Side-chain swaps in a minibinder against a clostridial DUF4362 protein

The site on this DUF4362 domain-containing protein from Clostridia posed a mixed chemical problem. A binder had to satisfy the backbone hydrogen bonds of a strand edge and cover hydrophobic side chains while accommodating the charges around them. All structures and binding effects described here were predicted by computation, and none was measured in an experiment.

Target sequence: MIVKCLDDTLCSTLTVNKEYNVIEEAPEYYVIIDDKNNETICRKSRFSIIEDGDLTKKAKATINELNYQLENEAKDIKQFSIRKNSKGEIKEISIKFKFN

Starting binder, 91 residues: QNNSGFLTIEPNAGGGTITIKINYKALKKLLKKVKKKGGFSKSTKKKIIKQAQKAVKLLKLVLRKFKLSKKDRKQIKKIIKILTRIIVELQ

Predicted structure:
């Protein structure tokens, strides 16, 4: 599904009249790929639907390409840790990257 | 560093670590406030949305890249849901 941005207020990574690929749809929001190639949660009211259905293959191809790029960025992750409070709730997540 | 007290995302001084600190009381309080219309300036909304979007991105990376217990995976998904609601409510 492809949507056109009508409202970029409060969102520096959206551009009015630009088309975006929807990778997830919920009742009140889309997850789209923004101008910086990031997943971004956006209220549906910001968009109009341009194409529905036939572009699922293109959207899947874009999602697969984005996931490949994210996996390459994540190759340098050395380890991570979780700290919890006394109730067992996650308080802190630390992600450690490799550096040359 | 004027955080709202609900979430802190910072590199450490060595530059190799990103830390997400979560304050559940502040996060729940923020969710209540965003459901009350008209409580935030445009500038404040923009800052909260930007920080929450960044947190969701990093939490999704953790879910995708690491093997987590069922319990930890469920908690992270719950945090993502709360942050998503905040983002949607402010837009």
């Amino acid at each position: 599904m492809i949507v056109k941005c009508l409202d970029d207020t409060l969102c520096s990574t959206l551009t009015v009249n630009k088309e975006y690929n929807v990778i997830e749809e919920a009742p009140e929001y889309y997850v789209i790929i923004d101008d910086k190639n990031n997943e971004t949660i956006c209220r549906k009211s910001r968009f109009s639907i341009i194409e529905d259905g036939d572009l699922t293959k293109k959207a899947k191809a874009t999602i697969n390409e984005l996931n490949y790029q994210l996996e390459n960025e994540a190759k340098d992750i050395k380890q991570f840790s979780i700290r919890k409070n006394s109730k067992g709730e996650i308080k802190e997540i630390s992600i450690k990257f490799k550096f040359n | 560093q004027n955080n709202s007290g609900f979430l802190t995302i910072e590199p450490n001084a060595g530059g190799g670590t990103i830390t997400i600190k979560i304050n559940y009381k502040a996060l729940k309080k923020l969710l209540k406030k965003v459901k009350k219309k008209g409580g935030f300036s445009k500038s404040t909304k923009k800052k909260i949305i930007k920080q929450a979007q960044k947190a969701v991105k990093l939490l999704k990376l953790v879910l995708r890249k690491f093997k987590l217990s069922k319990k930890d995976r469920k908690q992270i998904k719950k945090i993502i849901k709360i942050l998503t609601r905040i983002i949607v409510e402010l837009q």

The binder met the target mainly through its second strand and its second and third helices. Each variant carried swaps in the binder and was compared with the working design, the best one up to that point.

The first swap, p.Gln53Val, replaced a second-helix glutamine that lay against target Thr40 and Ile41 and hydrogen-bonded to the Ile41 backbone. The variant was predicted to bind worse. It could not be placed reliably on the target, possibly because valine is short, branched and lacks a polar group.

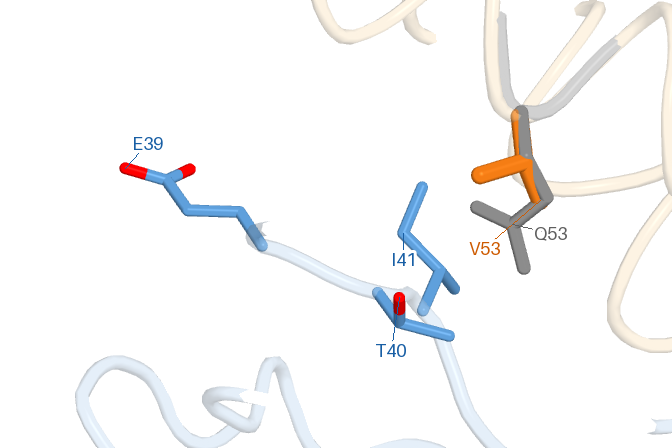
Swap p.Gln53Val laid onto the earlier pose near target Glu39, Thr40 and Ile41, with the old side chain gray, the new one orange and target residues blue. These views use one predicted model apiece and draw its polar contacts as dashes; the description keeps to bonds found in a majority of the models.

Next, p.Lys46Met, p.Phe66Leu and p.Gln91Asp came together. Binder Lys46 had touched target Leu10, Phe66 had covered Ile77 and Phe80, and the terminal Gln91 had hydrogen-bonded to Ile41, Arg43 and Arg46. Predicted binding was worse. No dependable pose emerged to show which swap was responsible.

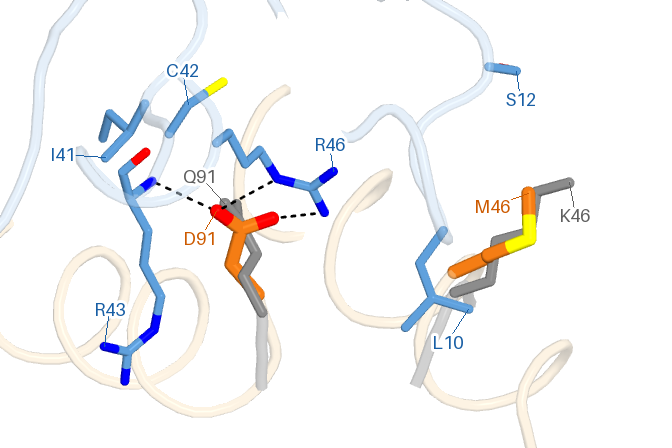
Swaps p.Gln91Asp and p.Lys46Met with target Leu10, Ser12, Ile41, Cys42, Arg43 and Arg46.

Another variant combined p.Ile20Tyr, p.Phe66Ile and p.Lys71Arg. The binder's strand residue Ile20 had paired with target Ile93, its loop residue Phe66 had covered Ile77 and Phe80, and its third-helix Lys71 had grazed Gly88. This variant was predicted to bind better and became the working design. The strand pairing moved by two residues, so Tyr20 paired with target Ile95 and rested on Phe97. Ile66 kept the loop's contacts, and Arg71 hydrogen-bonded to the target backbone at Lys87 and Gly88. Either the new register or those bonds could have helped.

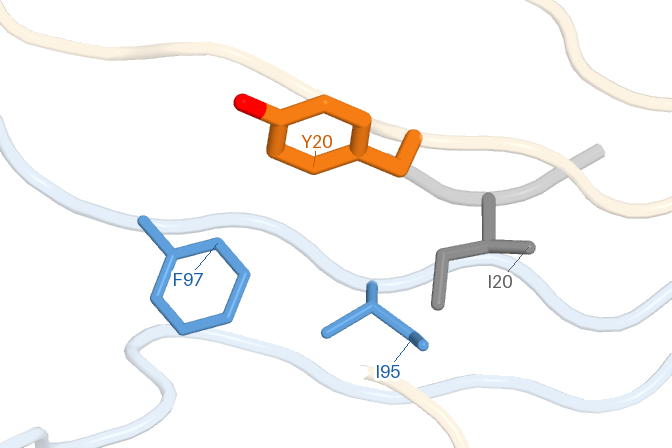
Swap p.Ile20Tyr near target Ile95 and Phe97, with the old binder laid onto the new pose.

With p.Ile22Trp, a strand residue that paired with target Ile93 was enlarged. The model predicted worse binding. Tryptophan touched Ile93 but lost the backbone bond, suggesting that its bulk disturbed the pairing.

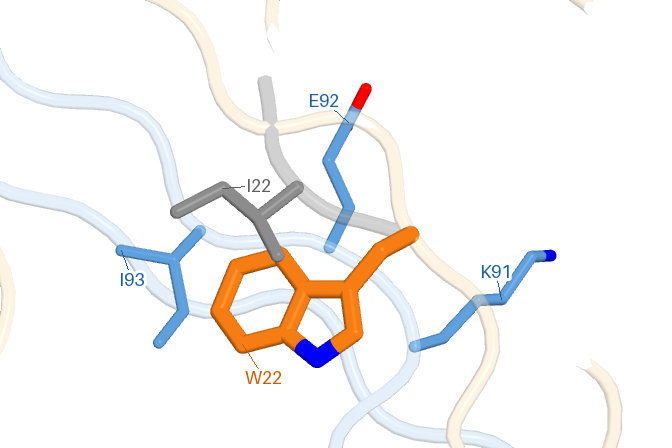
Swap p.Ile22Trp beside target Lys91, Glu92 and Ile93.

The swaps p.Tyr20Glu, p.Ile49Leu and p.Gln53Asp altered side chains touching, respectively, target Phe97, Leu10, and Thr40 with Ile41. Predicted binding was about the same, and the swaps were not kept. Binder Glu20 left Phe97 but kept its backbone pairing, Leu49 still met Leu10, and Asp53 made only faint contact. Apparently neither the tyrosine ring nor the glutamine's bonds were indispensable here.

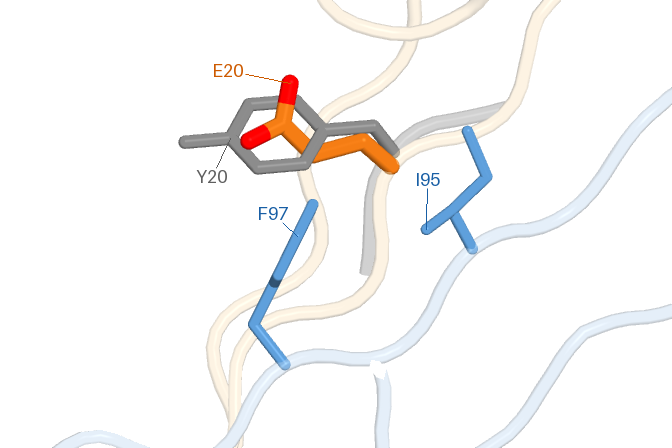
Swap p.Tyr20Glu beside target Ile95 and Phe97.

Then p.Ile18Asn and p.Ile22Thr changed strand residues paired with target Phe97 and Ile93, the former also touching Phe99, while p.Lys57His replaced a helix lysine bonded to target Asn38. The variant was predicted to bind far worse. Its pose was uncertain, but two polar replacements may have deprived the strand of hydrophobic support.

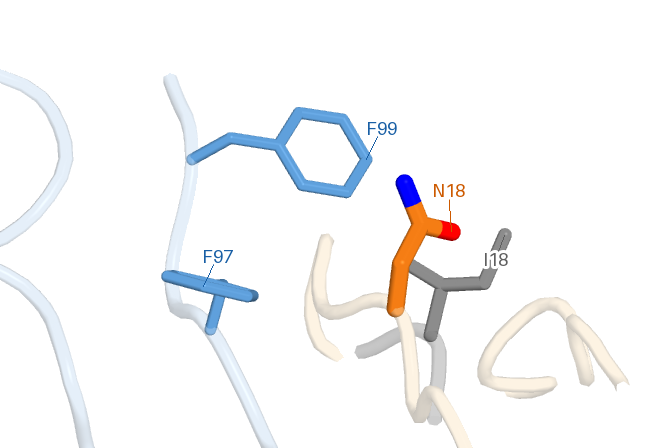
Swap p.Ile18Asn beside target Phe97 and Phe99.

The reversions p.Tyr20Ile and p.Arg71Lys accompanied p.Lys21His. Binder Tyr20 had engaged target Ile95 and Phe97, Lys21 had touched Glu92 and Ser94, and Arg71 had bonded to Lys87 and Gly88. Binding was predicted to be worse. The strand slid back to its starting register, His21 touched only target Glu92, and Lys71 lost the loop bonds. Undoing both earlier changes in contact plausibly explained the decline.

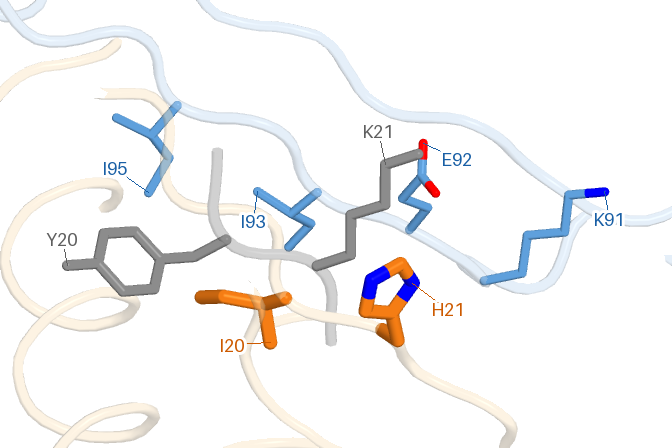
Swaps p.Tyr20Ile and p.Lys21His near target Lys91, Glu92, Ile93 and Ile95, with the old binder laid onto the new pose.

In the second helix, p.Val56Thr replaced a valine resting on target Ile41. Predicted binding hardly changed, and valine stayed. The similarly shaped threonine only brushed Ile41, so this contact probably contributed little.

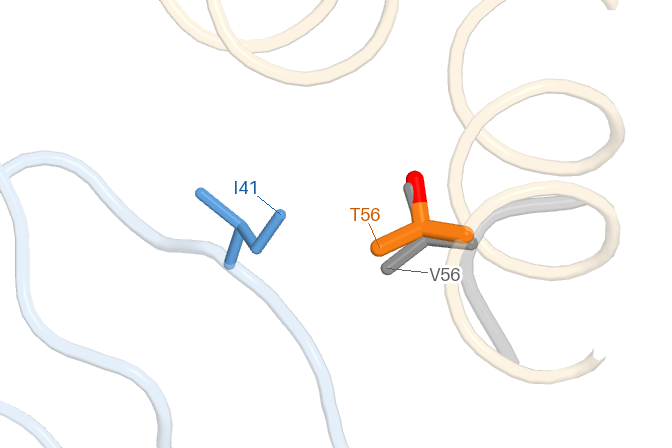
Swap p.Val56Thr beside target Ile41.

A further variant carried p.Lys46Leu, p.Lys65Glu and p.Arg71His. Binder Lys46 had touched target Leu10, Lys65 had bonded to the Glu73 and Lys75 backbones and formed a salt bridge with Asp76, and Arg71 had held Lys87 and Gly88. It was predicted to bind worse. Leu46 kept its contact, but Glu65 and His71 made none of those bonds, and binder Gln75 lost its bonds to the target loop. Replacing long hydrogen-bond donors was a likely cost.

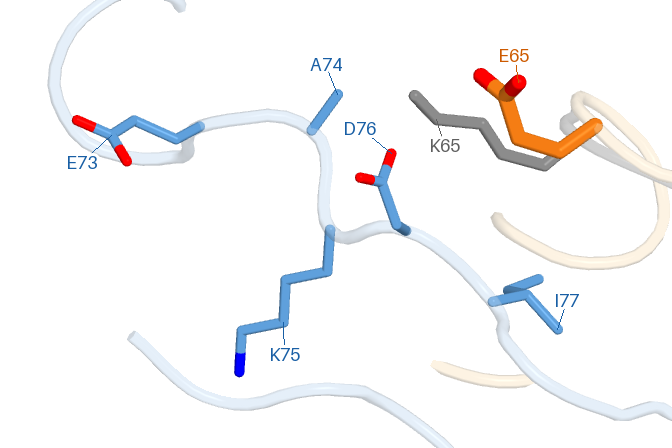
Swap p.Lys65Glu with target Glu73, Ala74, Lys75, Asp76 and Ile77.

The swap p.Tyr20Ile recurred with p.Lys25Arg and p.Lys60Met. Binder Tyr20 had engaged target Ile95 and Phe97, Lys25 had grazed Lys91, and Lys60 had formed salt bridges with Glu24 and Glu39. The variant was predicted to bind about as well and was set aside. Arg25 remained peripheral, Met60 had no stable partner, and the pose shifted away from target Leu10. Ile20 kept the register and touched target Leu66 and Phe97, while binder Ile18 reached Thr62 and Ile63, perhaps offsetting the losses.

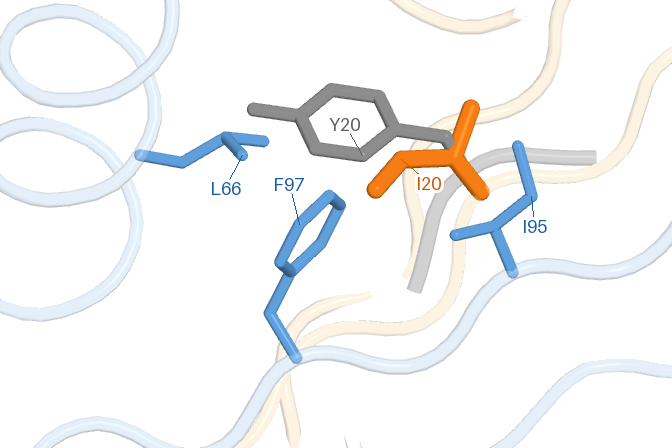
Swap p.Tyr20Ile near target Leu66, Ile95 and Phe97, with the old binder laid onto the new pose.

Next came p.Leu59Met, p.Glu89Gln and p.Gln91Val. Binder Leu59 had touched target Ile93, Glu89 had skimmed Arg43, and Gln91 had bonded to Ile41, Arg43 and Arg46. The prediction was for worse binding. Met59 and Gln89 behaved like their predecessors, whereas Val91 lost the hydrogen bonds, making it the likeliest cause, though it was not tested alone.

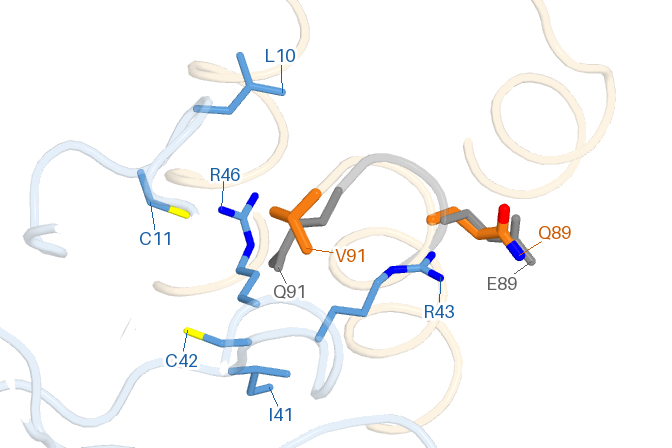
Swaps p.Gln91Val and p.Glu89Gln with target Leu10, Cys11, Ile41, Cys42, Arg43 and Arg46.

The set p.Gly16Ser, p.Leu68Pro and p.Ile87Leu changed residues contacting target Phe99, Phe80 and Ile41, respectively. It was predicted to bind worse. Ser16 and Leu87 preserved their contacts, but Pro68 left Phe80, and binder Ile76 left target Ile93. Proline may have distorted the loop leading into the third helix.

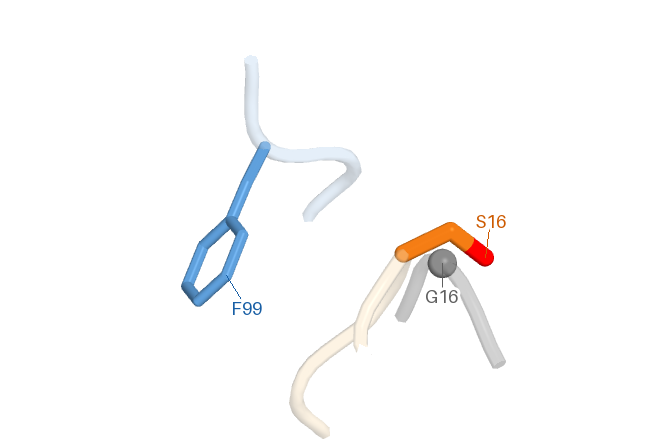
Swap p.Gly16Ser beside target Phe99.

In the third helix, p.Thr84Ile replaced a threonine lying against target Tyr29 and Ile41. This single swap was predicted to give better binding and entered the working design. Isoleucine touched the same residues, so the gain probably came from a more hydrophobic match to them.

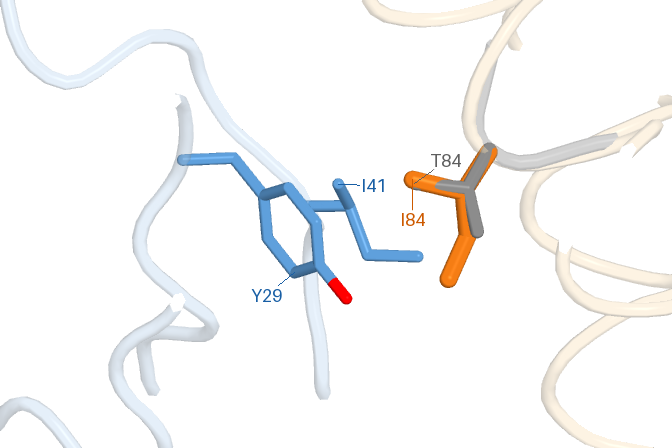
Swap p.Thr84Ile beside target Tyr29 and Ile41.

The swaps p.Lys42Asp and p.Lys46Glu reversed two second-helix charges next to target Leu10, and p.Val88Leu enlarged a residue touching target Tyr29 and Arg43. Predicted binding was better, and all three were carried forward. Both acids still touched Leu10, Glu46 gained a hydrogen bond to target Ser12, and Leu88 also reached target Glu28. These additions may have outweighed the loss of the salt bridge to target Asp76 and the hydrogen bond to target Arg46.

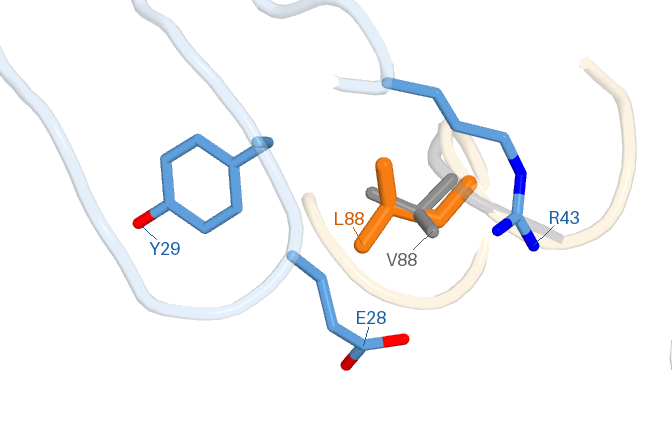
Swap p.Val88Leu with target Glu28, Tyr29 and Arg43.

Another variant joined p.Leu59Ala, p.Arg71Met and p.Leu88Ala. Binder Leu59 had touched target Ile93, Arg71 had held Lys87 and Gly88, and Leu88 had covered Glu28, Tyr29 and Arg43. Far worse binding was predicted. None of the replacements held a lasting contact, presumably because the alanines were too short and methionine's side chain could not donate hydrogen bonds.

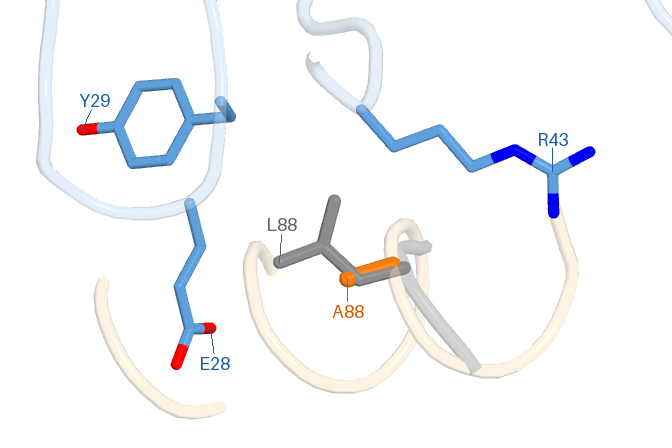
Swap p.Leu88Ala with target Glu28, Tyr29 and Arg43.

The aromatic swaps p.Tyr20Trp, p.Gln53Phe and p.Leu88Trp changed side chains facing target Phe97, Thr40 with Ile41, and the Tyr29 patch, respectively. This variant was predicted to bind far worse. Trp20 kept its contacts, but Phe53 and Trp88 found no stable ones, and binder Ile84 left target Ile41. The rings on the helices were probably too bulky for that surface.

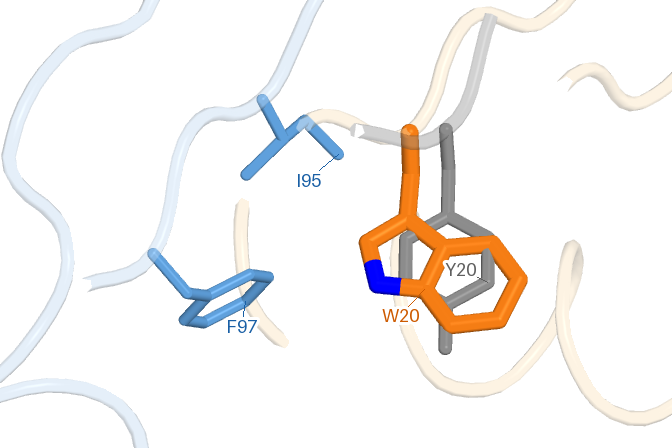
Swap p.Tyr20Trp beside target Ile95 and Phe97.

The best design carried p.Ile20Tyr, p.Lys42Asp, p.Lys46Glu, p.Phe66Ile, p.Lys71Arg, p.Thr84Ile and p.Val88Leu. It was predicted to bind far better than the start, with a confidently modelled interface.

Final sequence: QNNSGFLTIEPNAGGGTITYKINYKALKKLLKKVKKKGGFSDSTKEKIIKQAQKAVKLLKLVLRKIKLSKRDRKQIKKIIKILIRIILELQ

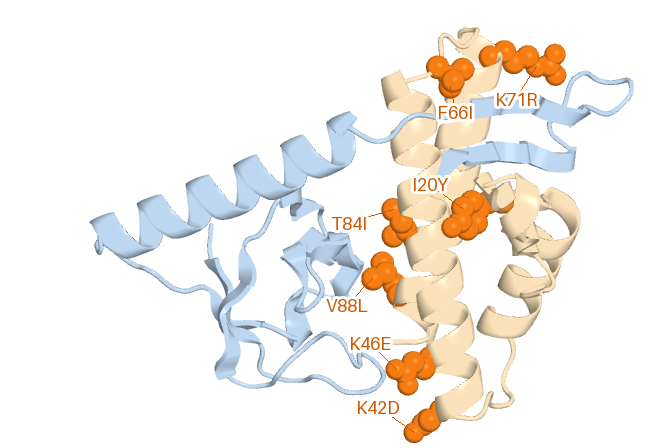
The whole final complex, with the target pale blue, the binder pale orange and side chains that differ from the start as orange spheres.

The predictions favored a binder strand paired along target Lys91 to Phe99, with isoleucines at binder positions 18 and 22, while position 20 was more tolerant. They favored medium-sized aliphatic residues at binder 84 and 88 over target Tyr29, with Ile84 the only gain shown in isolation, and retained leucines at binder 59 and 68 against target Ile93 and Phe80.

Around this packing, they favored a polar residue at binder 53 and hydrogen bonds to the target backbone from binder Lys65, Arg71 and Gln91, although most of that evidence came from combined swaps. They disfavored tryptophan at binder 22 and valine at 53, each tested alone. Less certainly, they argued against polar residues at binder 18 and 22, proline at 68, alanine at 59 or 88, and large rings at 53 or 88.